Target, nitrate reductase from Cyanophyceae (possibly a single domain): MSFSLGKQFQKASSEKTKQIKQWIYQALEIDDEISISLSQLQCTEPGCPPIETVINVMTNPVQQYKIHKSIAEIEYTDISLLKQNK

Starting antibody Fv: VH: QVQLVESGGGVVRPGRSLRLSCAASGFTFSYSAMNWVRQAPGKGLEWVAYISHSGRNKYYRDSVKGRFTISRDDSKNTLYLQMNSLRTEDTAVYYCARGPVPDNDDGGQAFVMDVWGLGTTVTVSS VL: DIVMTQSPLSLSVTPGEPASISCRSSQSLLDSDGNNLLDWYLQKPGHSPQLLIYLALVRFSGVPDRFSGSGSGTEYTLKISRVEAEDVGVYYCMQDRGSTITFGQGTKLEIK

Predicted starting complex, target first:
């Protein structure tokens, strides 16, 4: 069994993550110099699907959005709806 | 309510073994990576081990590698730490902590420990 | 391993006054996307640790807005704008950029 140490797993964003970030830059009109992170966490509130994606737009202050889907399930329409909920 | 409860700590002599358990409730255990973190009496936090949600990837701090084995049983919502060849410097409170839900790819992801257990005490003394 | 060095190791603050805690890493914590892979945790006396800040800047859910994080690369700061009695405890920075996870030594915050 061969283990890859953590630096290899943290080299670059996945293609889906890159695509979602591109959608966020476009839909929310975010300056391309601003960093965006995606984190999958478990939602534990009643009625909430078990996985949520937390979007952090690293402005000052940080702008945070939540989508109750895994990263793999996010579609453009989920992102376009974020500007209605700002 | 989200909860992690450790058990299996005790007082043992050097060279002996202990198995710690961490019972999870209130969330989908199989979705999250999990960690063990320890704290020696009067000391700071020290990461011990990590296991991915699938159980395929396991990482250890150097001082425990080869002696400790992290594992999980998703059917029992339980995380384990098998501690062999215990030493006095392994004396600590051991916490389990919930990690993030990893995606299929591993770039750009924040690592957090957003839920911590109550801790179980391991004392290794002659 | 990436070494995390906190300063000060102990801090006494008058209630209502600000506090500032520094964390320095032996290597950059920036990932390829420009995010800083650094967390702040608080351990209140007699309790388990709790997450305060992740990605150097982001307050975790339920954390009061008097807590803020800043910094990049190898130098990071946690600030409390007005210290309250419930803020007493030990603050730890943590990195997950390297091949292992490491914590700073901790900074004990007390009320004077």
């Amino acid at each position: 069994m061969s283990f890859s140490l953590g630096k290899q797993f943290q080299k670059a964003s996945s293609e889906k993550t890159k695509q979602i970030k591109q959608w966020i830059y476009q839909a929310l009109e975010i300056d391309d110099e601003i960093s965006i992170s995606l984190s999958q966490l478990q939602c534990t509130e009643p009625g909430c699907p078990p996985i949520e994606t937390v979007i952090n737009v690293m402005t000052n202050p940080v702008q945070q959005y939540k989508i109750h889907k895994s990263i793999a399930e996010i579609e453009y329409t989920d992102i376009s709806l974020l500007k209605q909920n700002k | 309510q989200v909860q992690l409860v450790e058990s299996g700590g005790g007082v043992v002599r050097p060279g002996r073994s202990l198995r710690l358990s961490c019972a999870a409730s209130g969330f989908t255990f199989s979705y999250s990576a999990m960690n063990w973190v320890r704290q020696a009496p009067g000391k700071g936090l020290e990461w011990v081990a990590y296991i991915s949600h699938s159980g395929r990837n396991k990482y250890y701090r150097d001082s425990v590698k080869g002696r400790f084995t992290i594992s999980r049983d998703d059917s029992k919502n339980t995380l384990y730490l098998q501690m062999n060849s215990l030493r006095t410097e392994d004396t600590a409170v051991y916490y389990c902590a919930r990690g993030p839900v990893p995606d299929n790819d591993d770039g750009g992801q924040a690592f957090v420990m957003d839920v911590w257990g109550l801790g179980t005490t391991v004392t290794v003394s002659s | 391993d990436i070494v995390m060095t906190q300063s000060p190791l102990s801090l006494s603050v008058t209630p209502g006054e600000p506090a500032s805690i520094s964390c320095r890493s032996s290597q950059s914590l920036l990932d390829s996307d420009g995010n800083n892979l650094l967390d702040w945790y608080l351990q209140k006396p007699g309790h388990s640790p709790q997450l305060l800040i992740y990605l150097a800047l982001v307050r975790f859910s339920g954390v009061p807005d008097r807590f803020s994080g800043s910094g990049s690369g190898t130098e990071y700061t946690l600030k409390i704008s007005r210290v309250e009695a419930e803020d007493v405890g030990v603050y730890y920075c943590m990195q997950d950029r390297g091949s292992t996870i490491t914590f700073g030594q901790g900074t004990k915050l007390e009320i004077k």

The site centered on the target strand carrying Gln40, Leu41 and Gln42, which the heavy chain's CDR-H1 and CDR-H3 covered along with Pro50 and Ile51. Light CDR-L2 lay against target Asn56 and Met58, and both chains reached Leu5 near the target's N-terminus. Antibody residues are marked heavy or light, and numbering is sequential along each chain. Every structure and every effect on binding came from a predictive model's assessment of the interface, with nothing measured.

Heavy Val101Gln, in CDR-H3, was strongly disfavored by the calculation. The valine had rested against target Gln40, Leu41, Gln42 and Ile51 while its backbone paired with that of Gln40. With glutamine, no reliable complex emerged. A compact, branched, nonpolar side chain probably suited this strand pairing better than a long polar one.

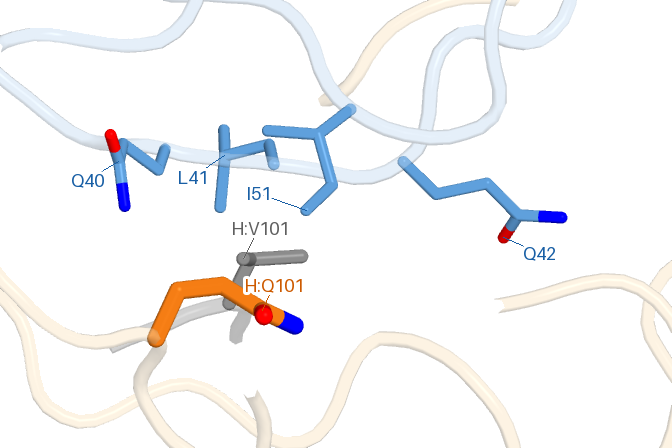
Heavy Val101Gln, with the old side chain gray, the new one orange, and target Gln40, Leu41, Gln42 and Ile51 blue. Each close-up shows one of several predicted models, with close polar atoms joined by dashes; the text counts only contacts that most of the models share.

Light Leu37Tyr, in CDR-L1, had a positive predicted effect, and this mutant became the parent, the design on which further swaps were made and judged. Leucine had only grazed target Gln10, whereas tyrosine lay against Lys11, plausibly because its ring could reach the lysine's hydrocarbon stem. Light Asn35 gained a hydrogen bond to target Ser35, although light Asp33 lost its salt bridge to target Lys21.

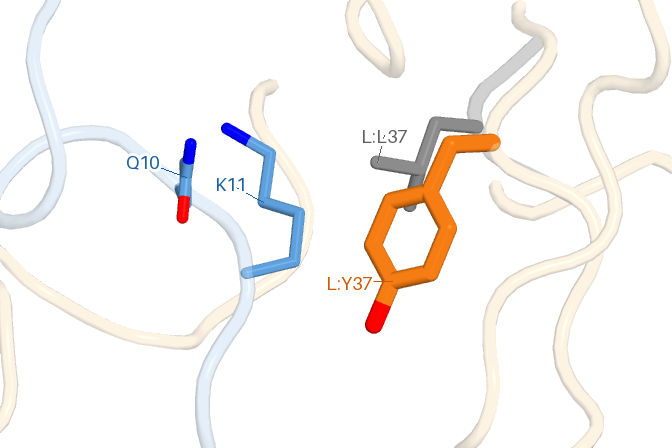
Light Leu37Tyr beside target Gln10 and Lys11.

For heavy Asp103Val + light Asn35Tyr, in CDR-H3 and CDR-L1, the predicted effect was strongly negative. The aspartate had hydrogen-bonded to target Ser14 and Thr17, and the asparagine to Ser35 and the Ile36 backbone. The mutant could not be placed on the target with confidence. Losing small polar partners may have mattered, but neither swap was tested alone.

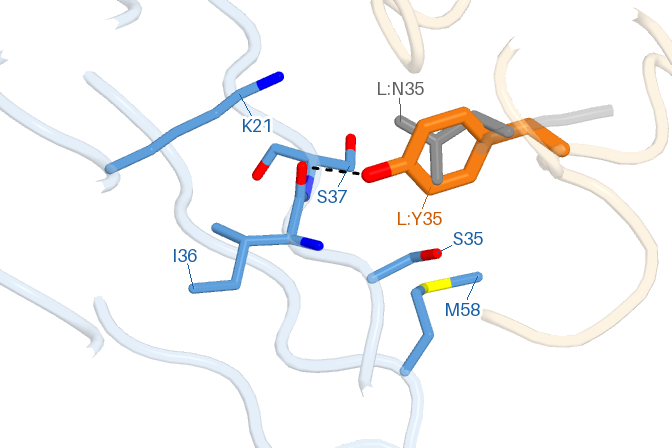
Light Asn35Tyr with target Lys21, Ser35, Ile36, Ser37 and Met58.

The calculation disfavored light Asp33Tyr in CDR-L1. The aspartate had sat at the fringe of target Lys21 and Ser35, and the tyrosine bonded to Ser35 through its backbone. The antibody shifted, however, parting heavy Tyr59 from target Phe9 and breaking the bond from heavy Asp103 to target Thr17. A small acid may fit this lysine-rich neighborhood better than a bulky ring.

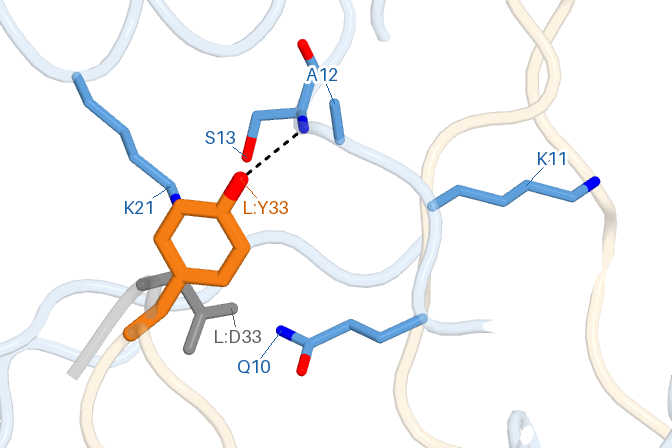
Light Asp33Tyr near target Gln10, Lys11, Ser13 and Lys21.

Heavy Gln109Phe, in CDR-H3, was also disfavored. Glutamine had contacted target Ser39 and Gln40 and hydrogen-bonded to the Gln40 backbone. Phenylalanine, whose side chain cannot make that bond, settled against Gln10 and Ser39 in a displaced complex, and heavy Asp103 again let go of target Thr17.

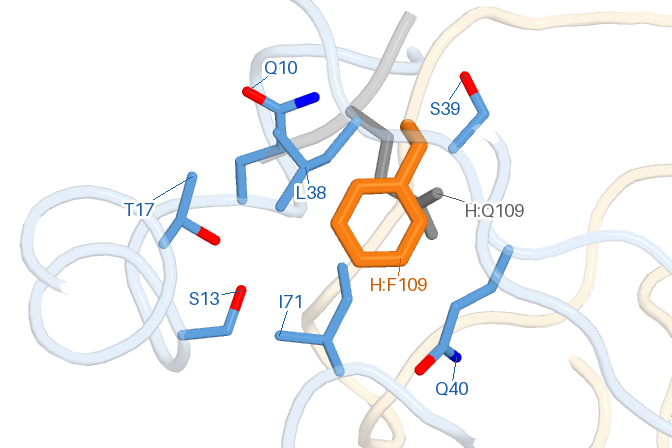
Heavy Gln109Phe among target Gln10, Thr17, Ser39 and Gln40.

Light Ser99Asp, in CDR-L3, left the prediction essentially unchanged and was not kept. Serine had skimmed target Phe3 and Leu5, while aspartate leaned on Ser4. The added charge found no salt-bridge partner, which may be why the new contact brought nothing.

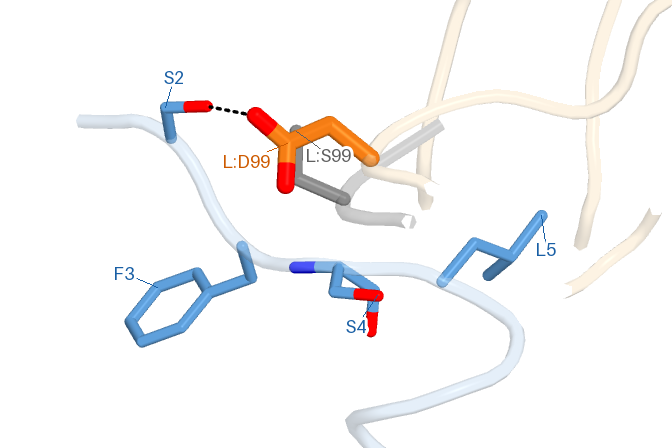
Light Ser99Asp alongside target Ser2, Phe3, Ser4 and Leu5.

Heavy Tyr31Thr + heavy Phe111Pro, in CDR-H1 and CDR-H3, had a negative predicted effect. Tyrosine had covered target Gln42, Pro50 and Ile51, where threonine offered only a hydrogen bond to Gln42. Proline met target Leu41, replacing phenylalanine's faint contacts with Phe9 and Lys11. The antibody moved, and heavy Gln109 gained backbone bonds to target Leu38 and Ser39 while heavy Val101 lost its pairing with target Gln40. Either the missing tyrosine ring or a stiffer loop could have been responsible.

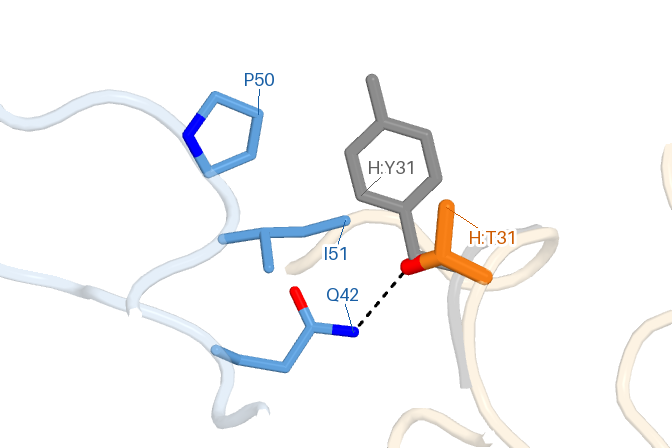
Heavy Tyr31Thr facing target Gln42, Pro50 and Ile51.

Heavy Ser32Gln + heavy Gln109His, in the same two loops, came out neutral, and the parent stayed. The new glutamine preserved serine's hydrogen bond to target Gln42 and added packing there. Histidine gave up target Ser39 and Gln40 for a marginal contact with Ser13. Backbone pairing was lost between heavy Val101 and target Gln40 but gained between light Ser99 and target Leu5, so the changes may have canceled.

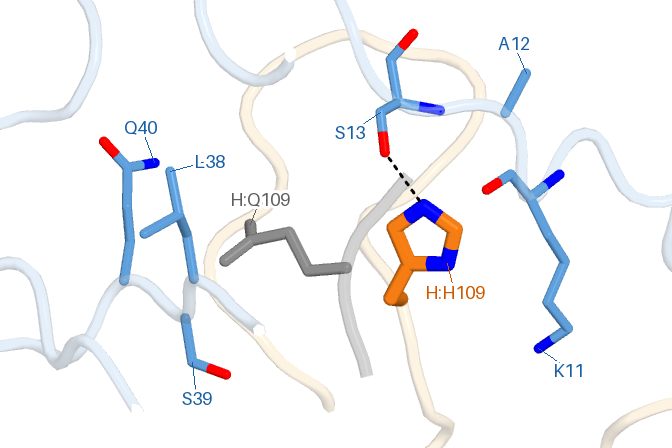
Heavy Gln109His with target Ser13, Leu38, Ser39 and Gln40.

Heavy Val112Leu, in CDR-H3, was favored by the calculation and carried forward. Valine had scarcely reached target Leu41, but leucine, longer by a carbon, packed against it, apparently improving the hydrophobic fit. The target's N-terminal segment also became more engaged: Ser4 met heavy Tyr59, and Lys7 formed a salt bridge with light Asp33 and a backbone pairing with light Arg97.

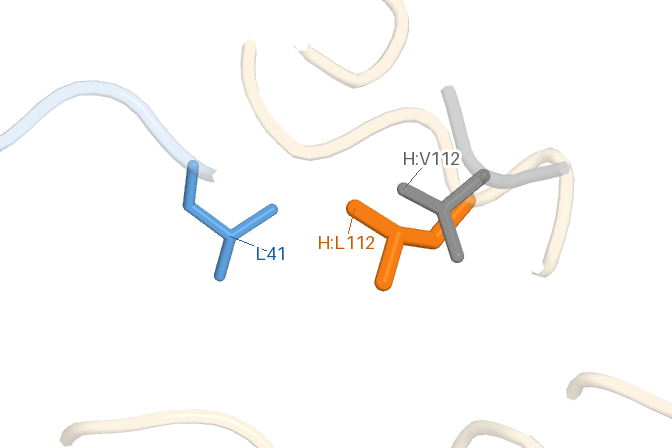
Heavy Val112Leu next to target Leu41.

The predicted effect of heavy Ala110Ile + light Arg97Phe, in CDR-H3 and CDR-L3, was positive, and both swaps entered the parent. Alanine had lacked a consistent partner, while isoleucine reached target Ser39. Phenylalanine retained arginine's backbone bonds to target Lys7 and Gln8 and its packing against Gln8. Heavy Phe111 picked up target Gly6, and heavy Asp103 released target Ser14, Thr17 and Ile71. Extra packing or less positive charge beside Lys7 could have helped, but the contributions were not separated.

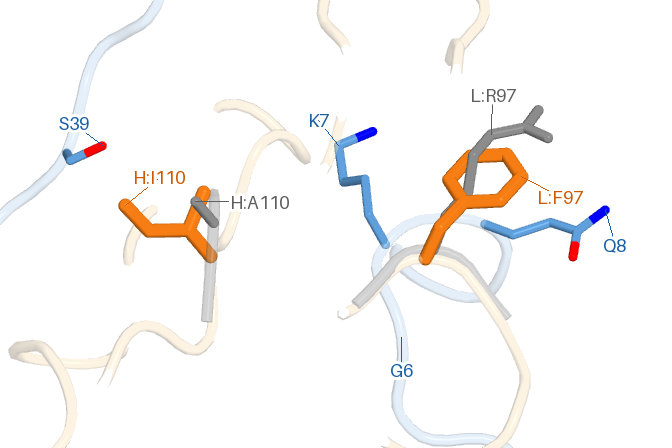
Light Arg97Phe and heavy Ala110Ile with target Gly6, Lys7, Gln8 and Ser39.

Heavy Arg56Ser + heavy Pro102Asp, in CDR-H2 and CDR-H3, was favored and became the parent. Heavy position 56 had no lasting target contact before or after, and aspartate lacked even proline's slight touch on target Gln40. Light Phe97 now also lay against target Lys7, but contacts at the swapped positions did not explain the result.

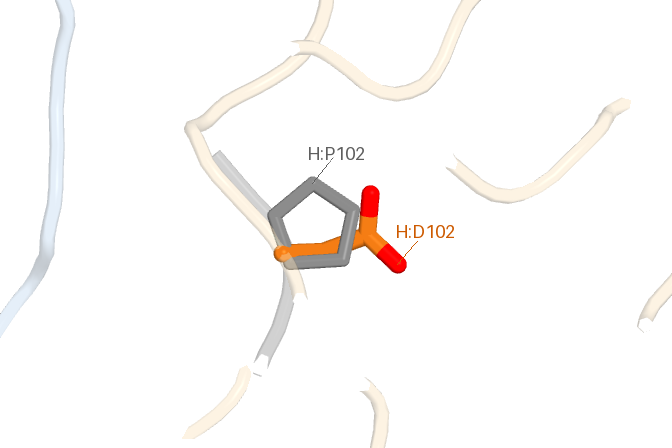
Heavy Pro102Asp, with no target residue near enough to draw.

Heavy Tyr31Asn + light Tyr37Met, in CDR-H1 and CDR-L1, was disfavored by a wide margin. Asparagine hardly reached the target's Gln42 and Ile51 and left Pro50 uncovered. Methionine abandoned target Lys7, by then the partner of light Tyr37. As the complex rearranged, heavy Trp47 and Tyr50 came away from target Leu5. One or both of the replaced rings probably helped hold the antibody's orientation.

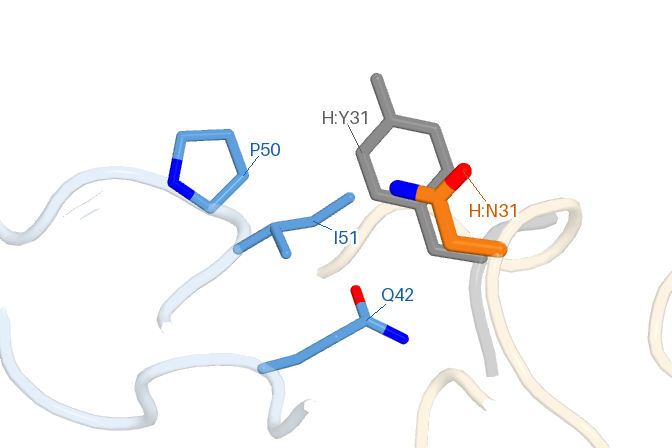
Heavy Tyr31Asn beside target Gln42, Pro50 and Ile51.

Light Phe97Leu, in CDR-L3, had a large negative predicted effect. Phenylalanine had both packed and paired its backbone with target Lys7 and Gln8, whereas leucine merely brushed Lys7. That lysine also lost its salt bridge to light Asp33 and its backbone bond to light Asp96. Since arginine had supported the pairing too, a long or flat side chain seemed to matter more than hydrophobicity alone.

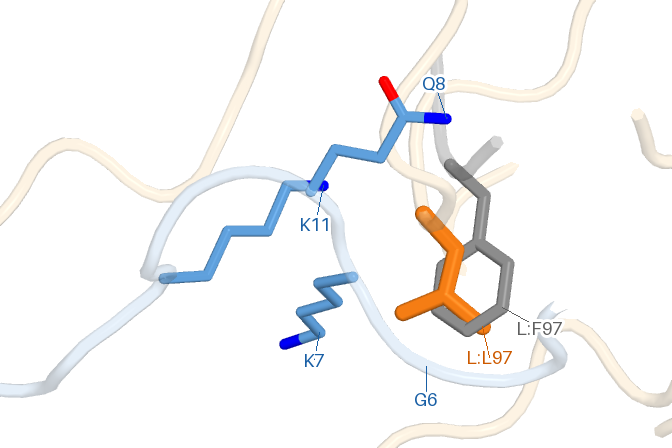
Light Phe97Leu near target Gly6, Lys7, Gln8 and Lys11.

Heavy Arg98Asn + heavy Asp105Ala, both in CDR-H3, was sharply disfavored. Arginine had hydrogen-bonded to the target's Gln42 backbone, and aspartate had loosely approached Lys11 and Ser14. Neither replacement held a contact. Heavy Tyr31 and Ser32 also lost their hold on target Gln42, as did heavy Pro100 on target Leu41. This pattern pointed toward the loss of arginine's reach, though the pair could not establish it.

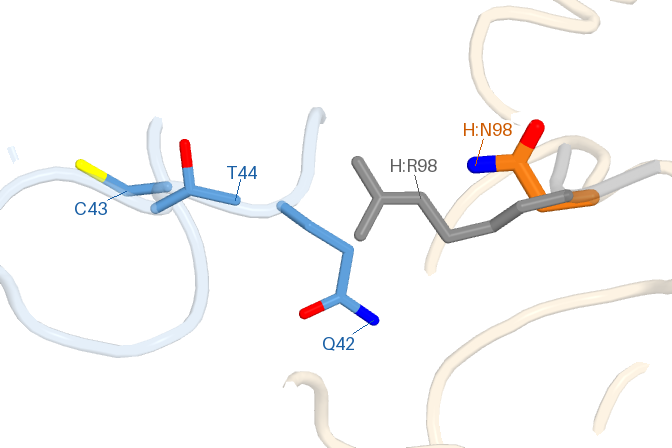
Heavy Arg98Asn with target Gln42, Cys43 and Thr44.

Heavy Tyr31Phe, in CDR-H1, made no appreciable difference to the calculation and was not adopted. The ring still covered target Pro50 and Ile51, although the Gln42 contact lapsed. The hydroxyl thus looked dispensable, and the disfavored pairs containing threonine or asparagine here were consistent with a need for the ring.

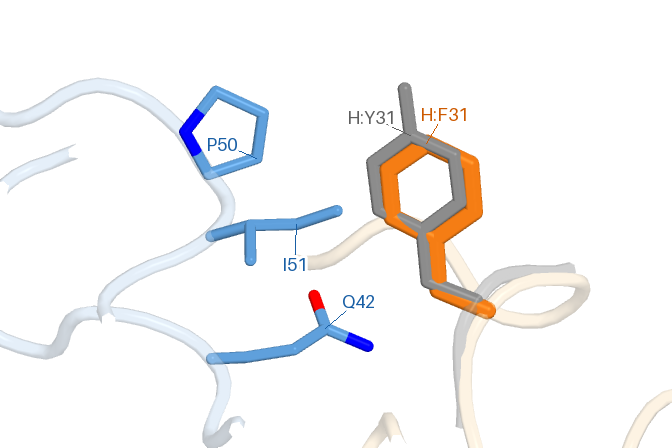
Heavy Tyr31Phe opposite target Gln42, Pro50 and Ile51.

With heavy Asp114His + light Val58Phe, in CDR-H3 and CDR-L2, the predicted effect was strongly negative. Aspartate had been at the edge of target Gln42, and valine had nestled against Asn56 and Met58. The mutant gave no trustworthy arrangement, so crowding by the ring and loss of the acid both remained possible causes.

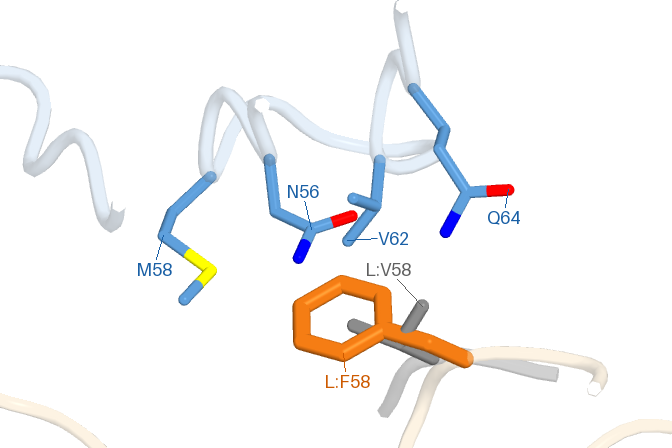
Light Val58Phe among target Asn56, Met58, Val62 and Gln64.

The best design overall, strongly favored over the start by the calculation, carried heavy Arg56Ser + Pro102Asp + Ala110Ile + Val112Leu and light Leu37Tyr + Arg97Phe.

Its sequence: VH: QVQLVESGGGVVRPGRSLRLSCAASGFTFSYSAMNWVRQAPGKGLEWVAYISHSGSNKYYRDSVKGRFTISRDDSKNTLYLQMNSLRTEDTAVYYCARGPVDDNDDGGQIFLMDVWGLGTTVTVSS VL: DIVMTQSPLSLSVTPGEPASISCRSSQSLLDSDGNNYLDWYLQKPGHSPQLLIYLALVRFSGVPDRFSGSGSGTEYTLKISRVEAEDVGVYYCMQDFGSTITFGQGTKLEIK

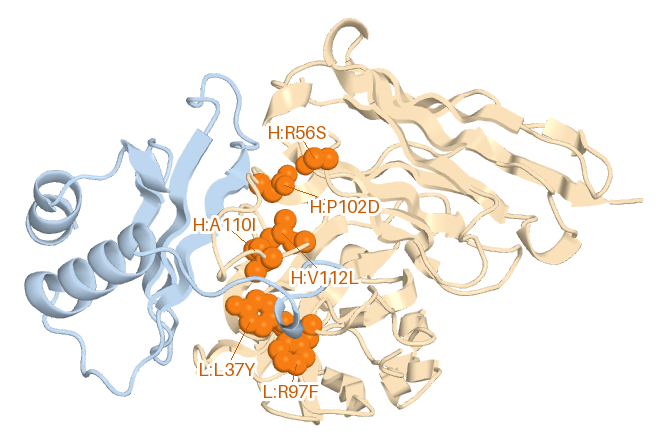
The whole final complex, with the target pale blue, the antibody pale orange and side chains that differ from the start as orange spheres.

The predictions favored a binder that held two parts of this target through backbone pairing and neighboring side-chain packing. Along target Ser39 to Gln42, that meant a compact valine at heavy 101, leucine at heavy 112 to reach target Leu41, and an aromatic ring at heavy 31 over target Pro50 and Ile51. Paired swaps lent less certain support to arginine at heavy 98 and isoleucine at heavy 110. Around target Lys7 and Gln8, the preferred arrangement had phenylalanine at light 97, tyrosine at light 37 and an acid at light 33, with heavy-chain aromatics surrounding target Leu5.

The single swaps to avoid, by these predictions, were glutamine at heavy 101, leucine at light 97, tyrosine at light 33 and phenylalanine at heavy 109. Large rings at light 35 and 58 and proline at heavy 111 were suspect, though tested only in pairs. A new contact did not appear to pay when it cost the backbone pairing at either part of the site.